Biochemist: The target is the transcription elongation factor GreA/GreB C-terminal domain-containing protein from Candidatus Buchananbacteria.

Target sequence: MFNKSNKINIGDKVLVVVNGEAQELEIVDSPVGDPKKSKISFLTPLAQAILGKGYPSRVTVKLPNGNNLECQLIKPILT

Starting antibody Fv, heavy chain (HC) and light chain (LC): VH: EVQLVESGGGLVQPGGSLRLSCAASGFTFRRSLISWVRQAPGKGLEWVASIVIFMGRIDYADSVKGRFTISADTSKNTAYLQMNSLRAEDTAVYYCARYQSPPSLDVLWGQGTLVTVSS VL: DIQMTQSPSSLSASVGDRVTITCRASQDIDNYLAWYQQKPGKAPKLLIYSADTLQSGVPSRFSGSGSGTDFTLTISSLQPEDFATYYCQQLKGSPMTFGQGTKVEIK

In silico complex, binder last:
């Protein structure tokens, strides 16, 4: 019996790739985020699509405008 | 169209029980943090309990831990507060509040339901 | 738990006055603070979140400032509909605690 690799949790930094461009985001345990510090609330559509996912993953995020966004999730390199 | 409706309040004796409901409509229930907040007569707001619907995480204030149980039924878009071992100090208007982040903060309140614990 | 202390507990003011209410957190909450207005018999209404971001539909006479532990709500020119009780709430972590409230009364 094998356990899966670590799942994305609140507090994690996640590398999100959209259209070949990567952005590192931190998922924070608050109903509000801080975009200037690359922090997203755990309640956002993006955070809710990626929480509990493993690496690597593809996820579809339903945006507030009703459109979908396809994202890749890559585990940041530990330094 | 977007609303929360609390129900289940009333008069109960000390040591009794009540179950409050918070019925939601007009928004995606799964994406919500639902909180119960109470206000004793003439007093301020007190956070009581919360549930994060999509992940099932629950938190309680120390004053109610072990006596109150928050839950949700996603098929009915409803959160509940089961209140047991009620005390006089639990007398309050009980509000449910819903937090969402689409990405700005969005907080929706019900109109409240009165719970009176008295002999 | 993070404690929130508001001051004053109450104040009296006239229409047109500048009103300032403060909120102090027991530990650093960055900018994770909301302000609410509550009128008798009504549910609270969100005015400001992230310490200084005005909610849609809230009049521009309301403003918020501060970060860390010290926060201020300002009403630049008090209107008759602004007589109410005001609460801060920290949103940094659970429990998401409230201040005890500040009642703004007509002088």

Structural biologist: Every structure and effect we discuss comes from a computational prediction rather than a measurement.

Biochemist: Numbering sequentially along each chain, what does LC Lys92 to Gly do?

Structural biologist: It is predicted to weaken binding greatly, so the starting design remains the running best. This CDR-L3 position only grazes the target's Asp29 with either residue, although HC Ser101 loses its packing on target Leu43. The direct contacts explain little. Glycine may loosen the loop, or the positive charge near Asp29 may be missed.

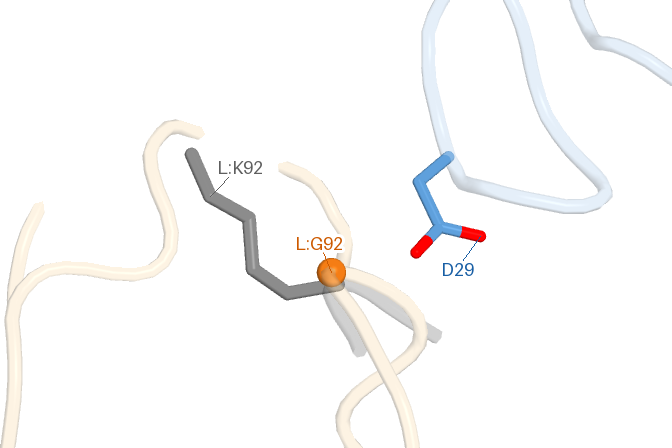
LC Lys92 to Gly beside target Asp29, with the old side chain in gray, the new one in orange and target residues in blue. Throughout, dashed lines are the polar contacts of just the one model drawn; the text goes by what most predictions agree on, which may be fewer bonds.

Biochemist: What about HC Pro102 to Phe?

Structural biologist: Predicted binding is stronger, and this mutant becomes the running best. In CDR-H3, proline only brushes the target's Pro45 and Pro64. Phenylalanine packs against Pro64, and the neighboring HC Ser101 gains contact with target Thr44. Aromatic rings sit well against proline rings, so the larger side chain probably covers surface that was going unused.

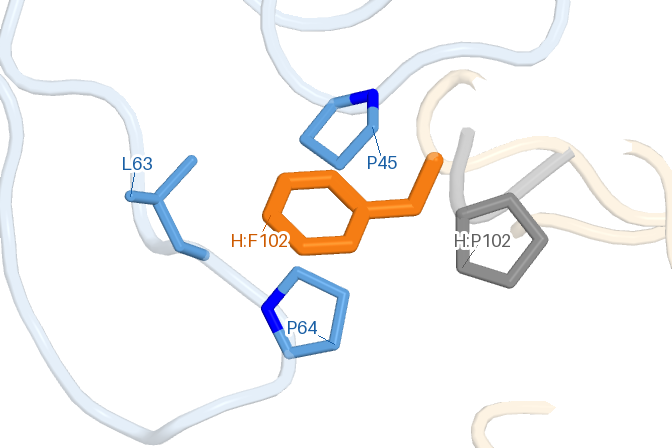
HC Pro102 to Phe, with target Pro45, Leu63 and Pro64.

Biochemist: With Phe102 carried forward, how does HC Ser101 to Leu fare?

Structural biologist: The calculation strongly disfavors it, and serine stays. Both residues lie against the target's Leu43 and Thr44, but the surroundings shift. HC Leu105 loses target Pro31, target Phe42 trades HC Phe54 for HC Leu33, and LC Tyr32 exchanges target Ser30 for Gly33. I infer that a bulky, nonpolar side chain fits poorly here and disturbs its neighbors.

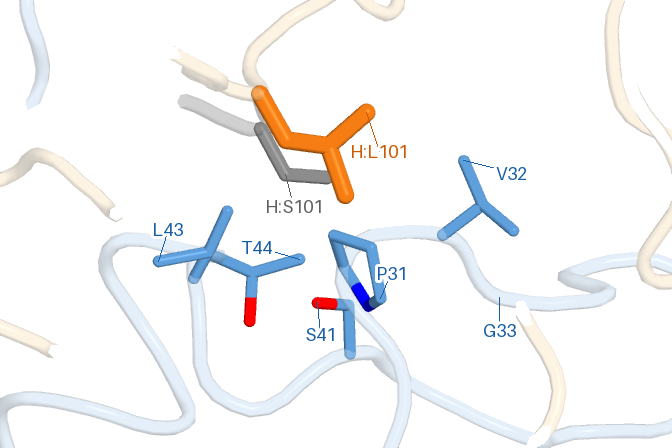
HC Ser101 to Leu, with target Pro31, Val32, Gly33, Ser41, Leu43 and Thr44.

Biochemist: And HC Leu105 to Val, further along CDR-H3?

Structural biologist: That mutant underperforms badly in silico, so we keep leucine. Leucine rests on the target's Pro31 and Val32, whereas valine reaches only Val32. HC Ser101 also comes away from target Leu43 and Thr44. Both side chains are hydrophobic, which suggests that reaching Pro31 takes leucine's extra length and helps seat the rest of the loop.

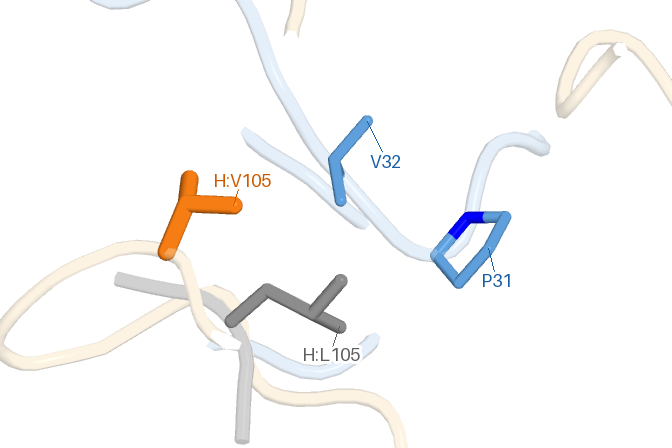
HC Leu105 to Val, with target Pro31 and Val32.

Biochemist: In CDR-H1, what happens with HC Arg31 to Val?

Structural biologist: Predicted binding is weaker, and the running best is unchanged. Arginine packs against the target's Pro45 and Gln48, hydrogen-bonds through its own backbone to Gln48, and also hydrogen-bonds to the backbone of target Lys62. Valine preserves the Gln48 interactions but loses Pro45 and Lys62. Those seem to need a long side chain with a hydrogen-bond donor at its tip.

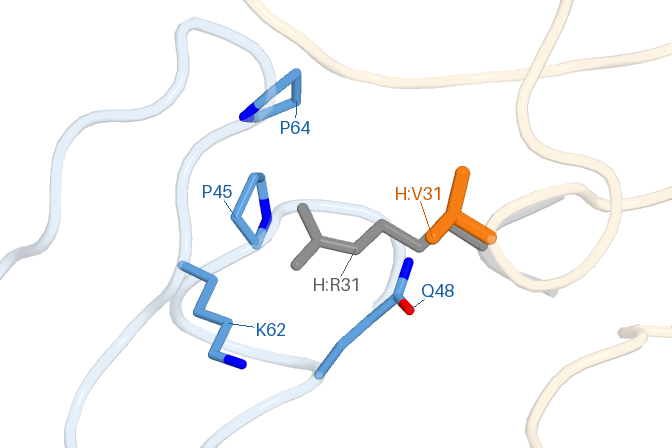
HC Arg31 to Val, with target Pro45, Gln48, Lys62 and Pro64.

Biochemist: What comes of LC Leu91 to Ser?

Structural biologist: It is strongly disfavored by the calculation and is dropped. This CDR-L3 leucine makes a backbone hydrogen bond to the target's Ser30 and packs on Pro31 and Val32. Serine keeps the backbone bond and the Pro31 contact and adds a side-chain hydrogen bond to Ser30, but loses Val32. LC Asp30 also gains a salt bridge to target Lys39. The new polar contacts apparently cannot replace hydrophobic cover, perhaps because water competes for such bonds.

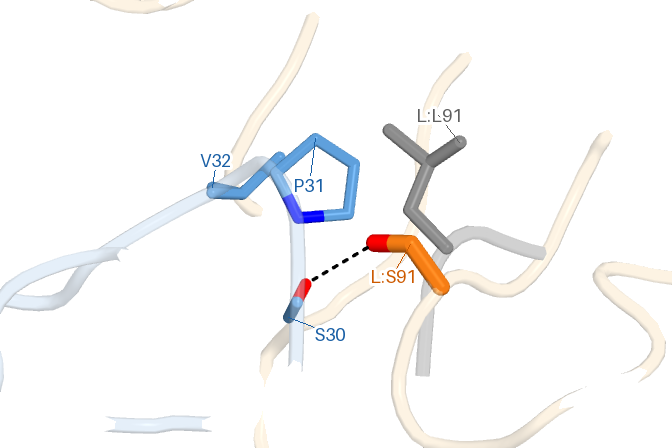
LC Leu91 to Ser, with target Ser30, Pro31 and Val32.

Biochemist: How about HC Arg57 to Asn, in CDR-H2?

Structural biologist: Predicted binding is much weaker, so arginine remains. It forms a salt bridge with the target's Asp29, while the shorter, neutral asparagine makes no lasting contact with the target. HC Ser101 loses target Thr44 as well. The charge pair looks like an important anchor.

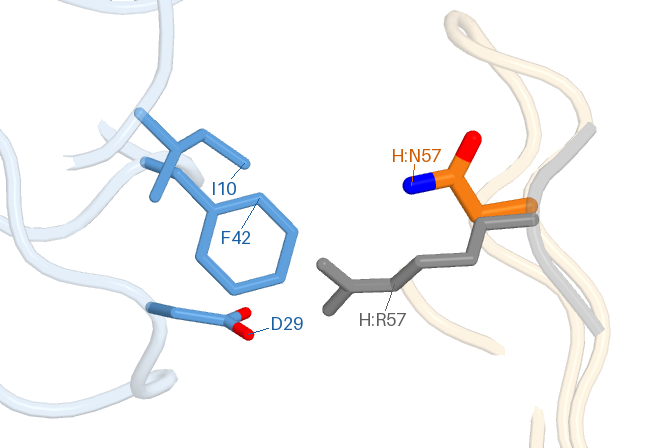
HC Arg57 to Asn, with target Ile10, Asp29 and Phe42.

Biochemist: What is the effect of HC Ser101 to Thr?

Structural biologist: Predicted binding is essentially unchanged, and the running best keeps serine. Threonine retains the packing on the target's Leu43 and Thr44 and adds a hydrogen bond to the backbone of Pro31. Meanwhile, HC Arg31 loses target Pro45 and LC Leu91 loses target Pro31. A small polar residue seems acceptable, with gains and losses perhaps canceling.

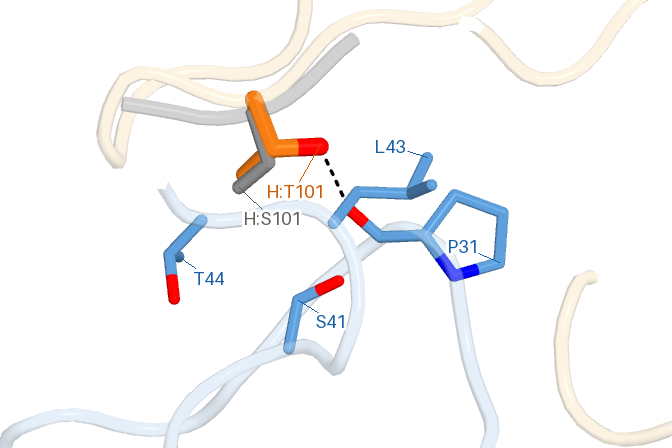
HC Ser101 to Thr, with target Pro31, Ser41, Leu43 and Thr44.

Biochemist: And HC Leu105 to Ala?

Structural biologist: This edit is predicted to weaken binding sharply and is set aside. Like valine, alanine touches the target's Val32 but misses Pro31, and HC Ser101 again loses target Leu43 and Thr44. LC Tyr32 gives up target Val32 too. Polar contacts do appear, from LC Asp30 to target Lys39, LC Asn31 to target Asp34, and LC Ser50 to the backbone of target Gly33. They apparently do not compensate, which reinforces the case for hydrophobic reach at this position.

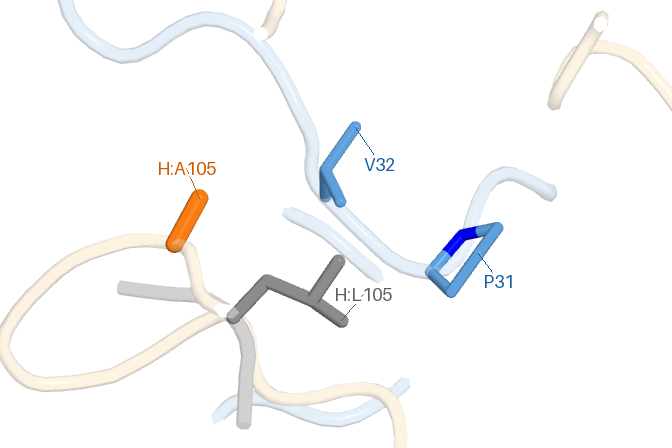
HC Leu105 to Ala, with target Pro31 and Val32.

Biochemist: What does HC Ser32 to Leu give?

Structural biologist: It underperforms the running best in silico, so serine is retained. This CDR-H1 serine has no persistent target contact, and leucine merely skims the target's Leu43. HC Arg31 loses both its packing on target Pro45 and its bond to the target Lys62 backbone, and HC Phe54 loses target Phe42. The added bulk probably displaces useful neighbors while offering little itself.

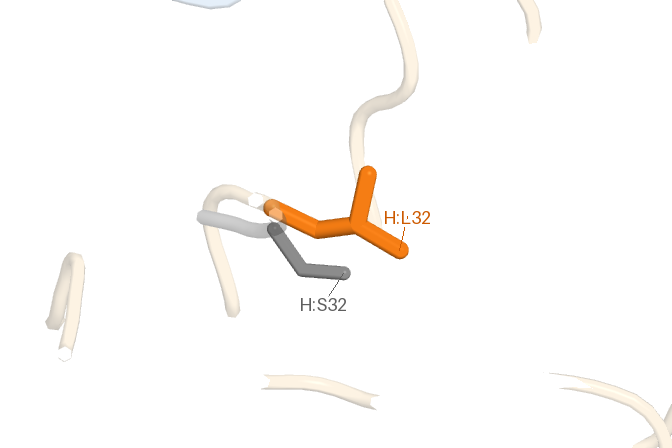
HC Ser32 to Leu, with no target residue close enough to be drawn.

Biochemist: How does HC Ser101 to Asn compare?

Structural biologist: The calculation favors it, and it joins HC Phe102 in the new running best. Asparagine keeps serine's packing on the target's Leu43 and Thr44, extends to Ser41, and hydrogen-bonds to the backbone of Pro31. HC Phe102 also picks up target Asn65. Threonine makes a bond to Pro31 without a net gain, so that bond alone is unlikely to be the reason. More plausibly, the compact, neutral amide supplies it while broadening the packing and leaving its neighbors' contacts intact.

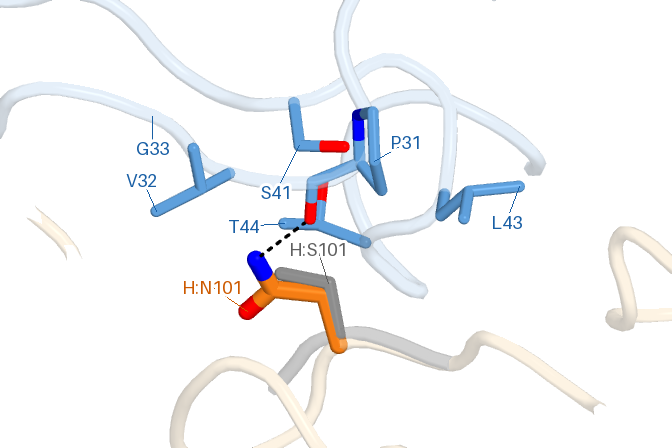
HC Ser101 to Asn, with target Pro31, Val32, Gly33, Ser41, Leu43 and Thr44.

Biochemist: On that background, what about LC Lys92 to Arg?

Structural biologist: The calculation rates the two about equally, and lysine stays. Either side chain makes only glancing contact with the target's Asp29 and Ser30. Set beside the glycine mutant, this fits a need for positive charge or for a less flexible backbone, but cannot separate those explanations.

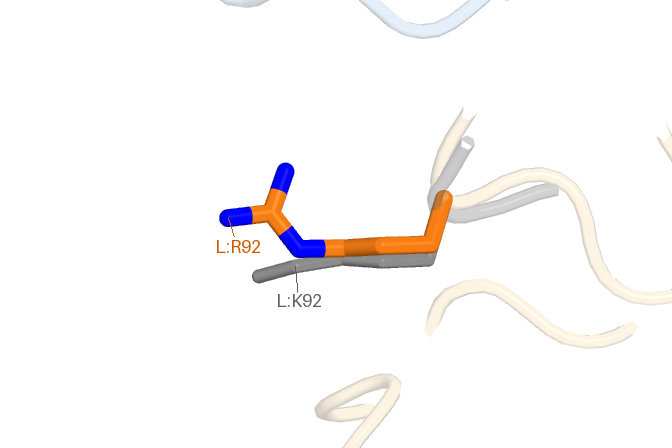
LC Lys92 to Arg, with no target residue close enough to be drawn.

Biochemist: What happens with HC Phe54 to Leu?

Structural biologist: It is predicted to weaken binding, so phenylalanine is kept. The CDR-H2 ring packs against the target's Phe42, Gln48 and Leu51, whereas leucine only just reaches Gln48. HC Met55 gains contact with target Phe42, but HC Arg31 loses its backbone hydrogen bond to target Gln48. A broad aromatic face seems to span this patch better than a smaller aliphatic group.

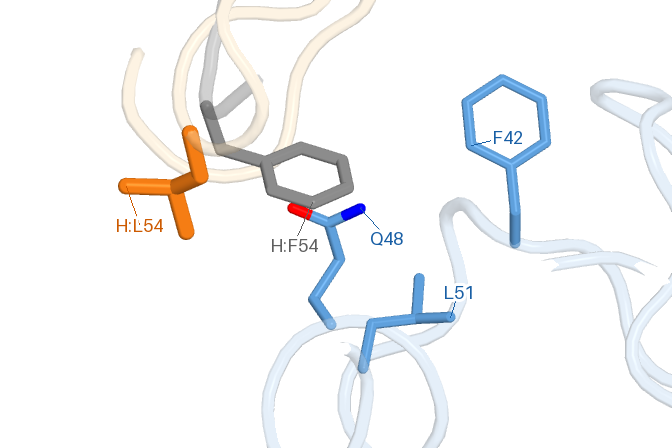
HC Phe54 to Leu, with target Phe42, Gln48 and Leu51.

Biochemist: And HC Phe102 to Gly?

Structural biologist: Predicted binding is weaker, and the running best stands. In this background, phenylalanine lies against the target's Pro45, Leu63, Pro64 and Asn65. Glycine, like the original proline, hardly touches Pro45 and Pro64. HC Arg31 also loses target Pro45 and its bond to the target Lys62 backbone. The ring probably both fills this site and helps position the arginine.

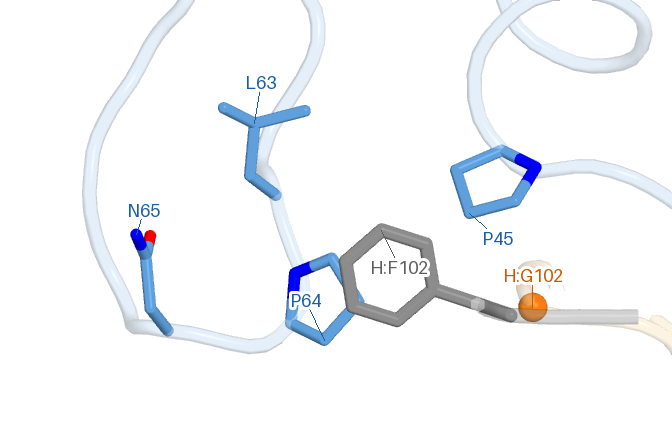
HC Phe102 to Gly, with target Pro45, Leu63, Pro64 and Asn65.

Biochemist: What does HC Asn101 to Glu do?

Structural biologist: It underperforms by a wide margin in silico, so asparagine remains. Glutamate packs against the target's Pro31, Ser41 and Thr44, but loses Leu43 and the hydrogen bond to the Pro31 backbone. HC Phe102 loses target Asn65. A charged carboxylate cannot donate to a backbone carbonyl and is costly to bury. Together with the leucine mutant, this suggests a site suited to compact, neutral, polar residues.

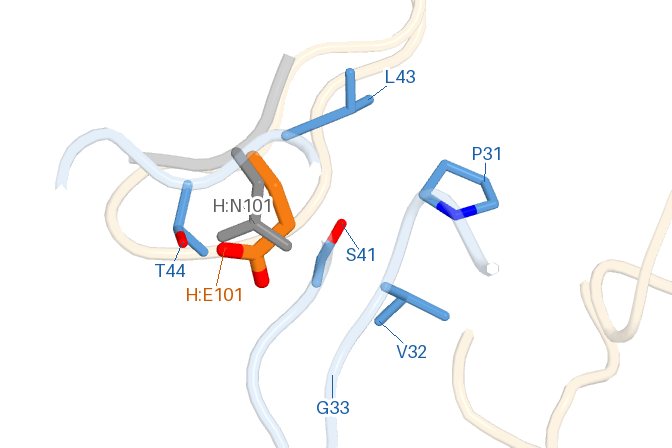
HC Asn101 to Glu, with target Pro31, Val32, Gly33, Ser41, Leu43 and Thr44.

Biochemist: How does LC Tyr32 to Leu, in CDR-L1, turn out?

Structural biologist: There is no appreciable change in predicted binding, and tyrosine stays. It packs on the target's Val32, while leucine only brushes Ser30 and Val32. LC Tyr49 takes up contact with target Val32, which may explain why the edit is tolerated.

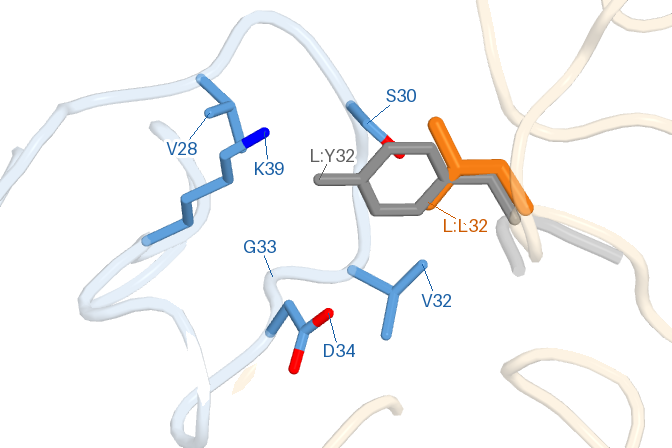
LC Tyr32 to Leu, with target Val28, Ser30, Val32, Gly33, Asp34 and Lys39.

Biochemist: Which design comes out best overall?

Structural biologist: The one combining HC Pro102 to Phe with HC Ser101 to Asn. Its predicted binding is much stronger than the starting design's, and its interface is modelled with confidence.

Final sequence: VH: EVQLVESGGGLVQPGGSLRLSCAASGFTFRRSLISWVRQAPGKGLEWVASIVIFMGRIDYADSVKGRFTISADTSKNTAYLQMNSLRAEDTAVYYCARYQNFPSLDVLWGQGTLVTVSS VL: DIQMTQSPSSLSASVGDRVTITCRASQDIDNYLAWYQQKPGKAPKLLIYSADTLQSGVPSRFSGSGSGTDFTLTISSLQPEDFATYYCQQLKGSPMTFGQGTKVEIK

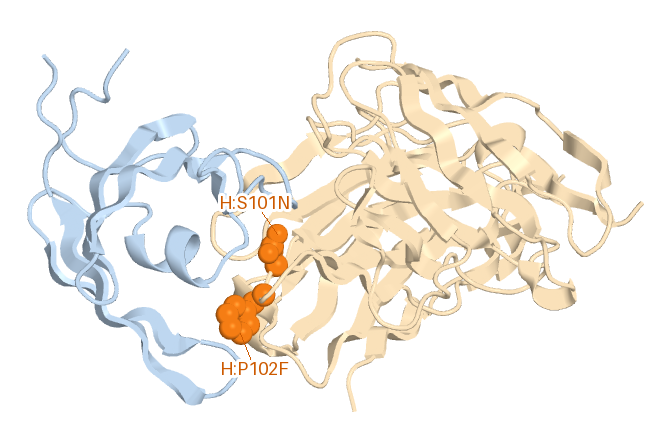
The whole final complex, with the target in pale blue, the binder in pale orange and the side chains that differ from the start as orange spheres.

Biochemist: So what does this target want from a binder?

Structural biologist: The predictions favor hydrophobic cover over the target's Pro31 and Val32, with leucines at HC 105 and LC 91. HC Tyr99 and LC Met96 also pack on Pro31, though neither is varied here. Aromatic rings are favored at HC 54, against target Phe42, Gln48 and Leu51, and at HC 102, against target Pro45, Leu63, Pro64 and Asn65.

Among the polar positions, the calculation prefers arginine at HC 57 to pair with target Asp29, and at HC 31 to reach target Pro45 and the Lys62 backbone. At HC 101 it favors a compact, neutral hydrogen-bond donor, asparagine being the best of those tried. LC 92 accepts lysine or arginine, and LC 32 tyrosine or leucine.

The predictions argue against shrinking the key leucines or the HC aromatic rings, even where new polar contacts appear. They also disfavor shortening the arginines at HC 31 and HC 57, glycine at LC 92, added bulk at HC 32, and a bulky nonpolar or acidic side chain at HC 101.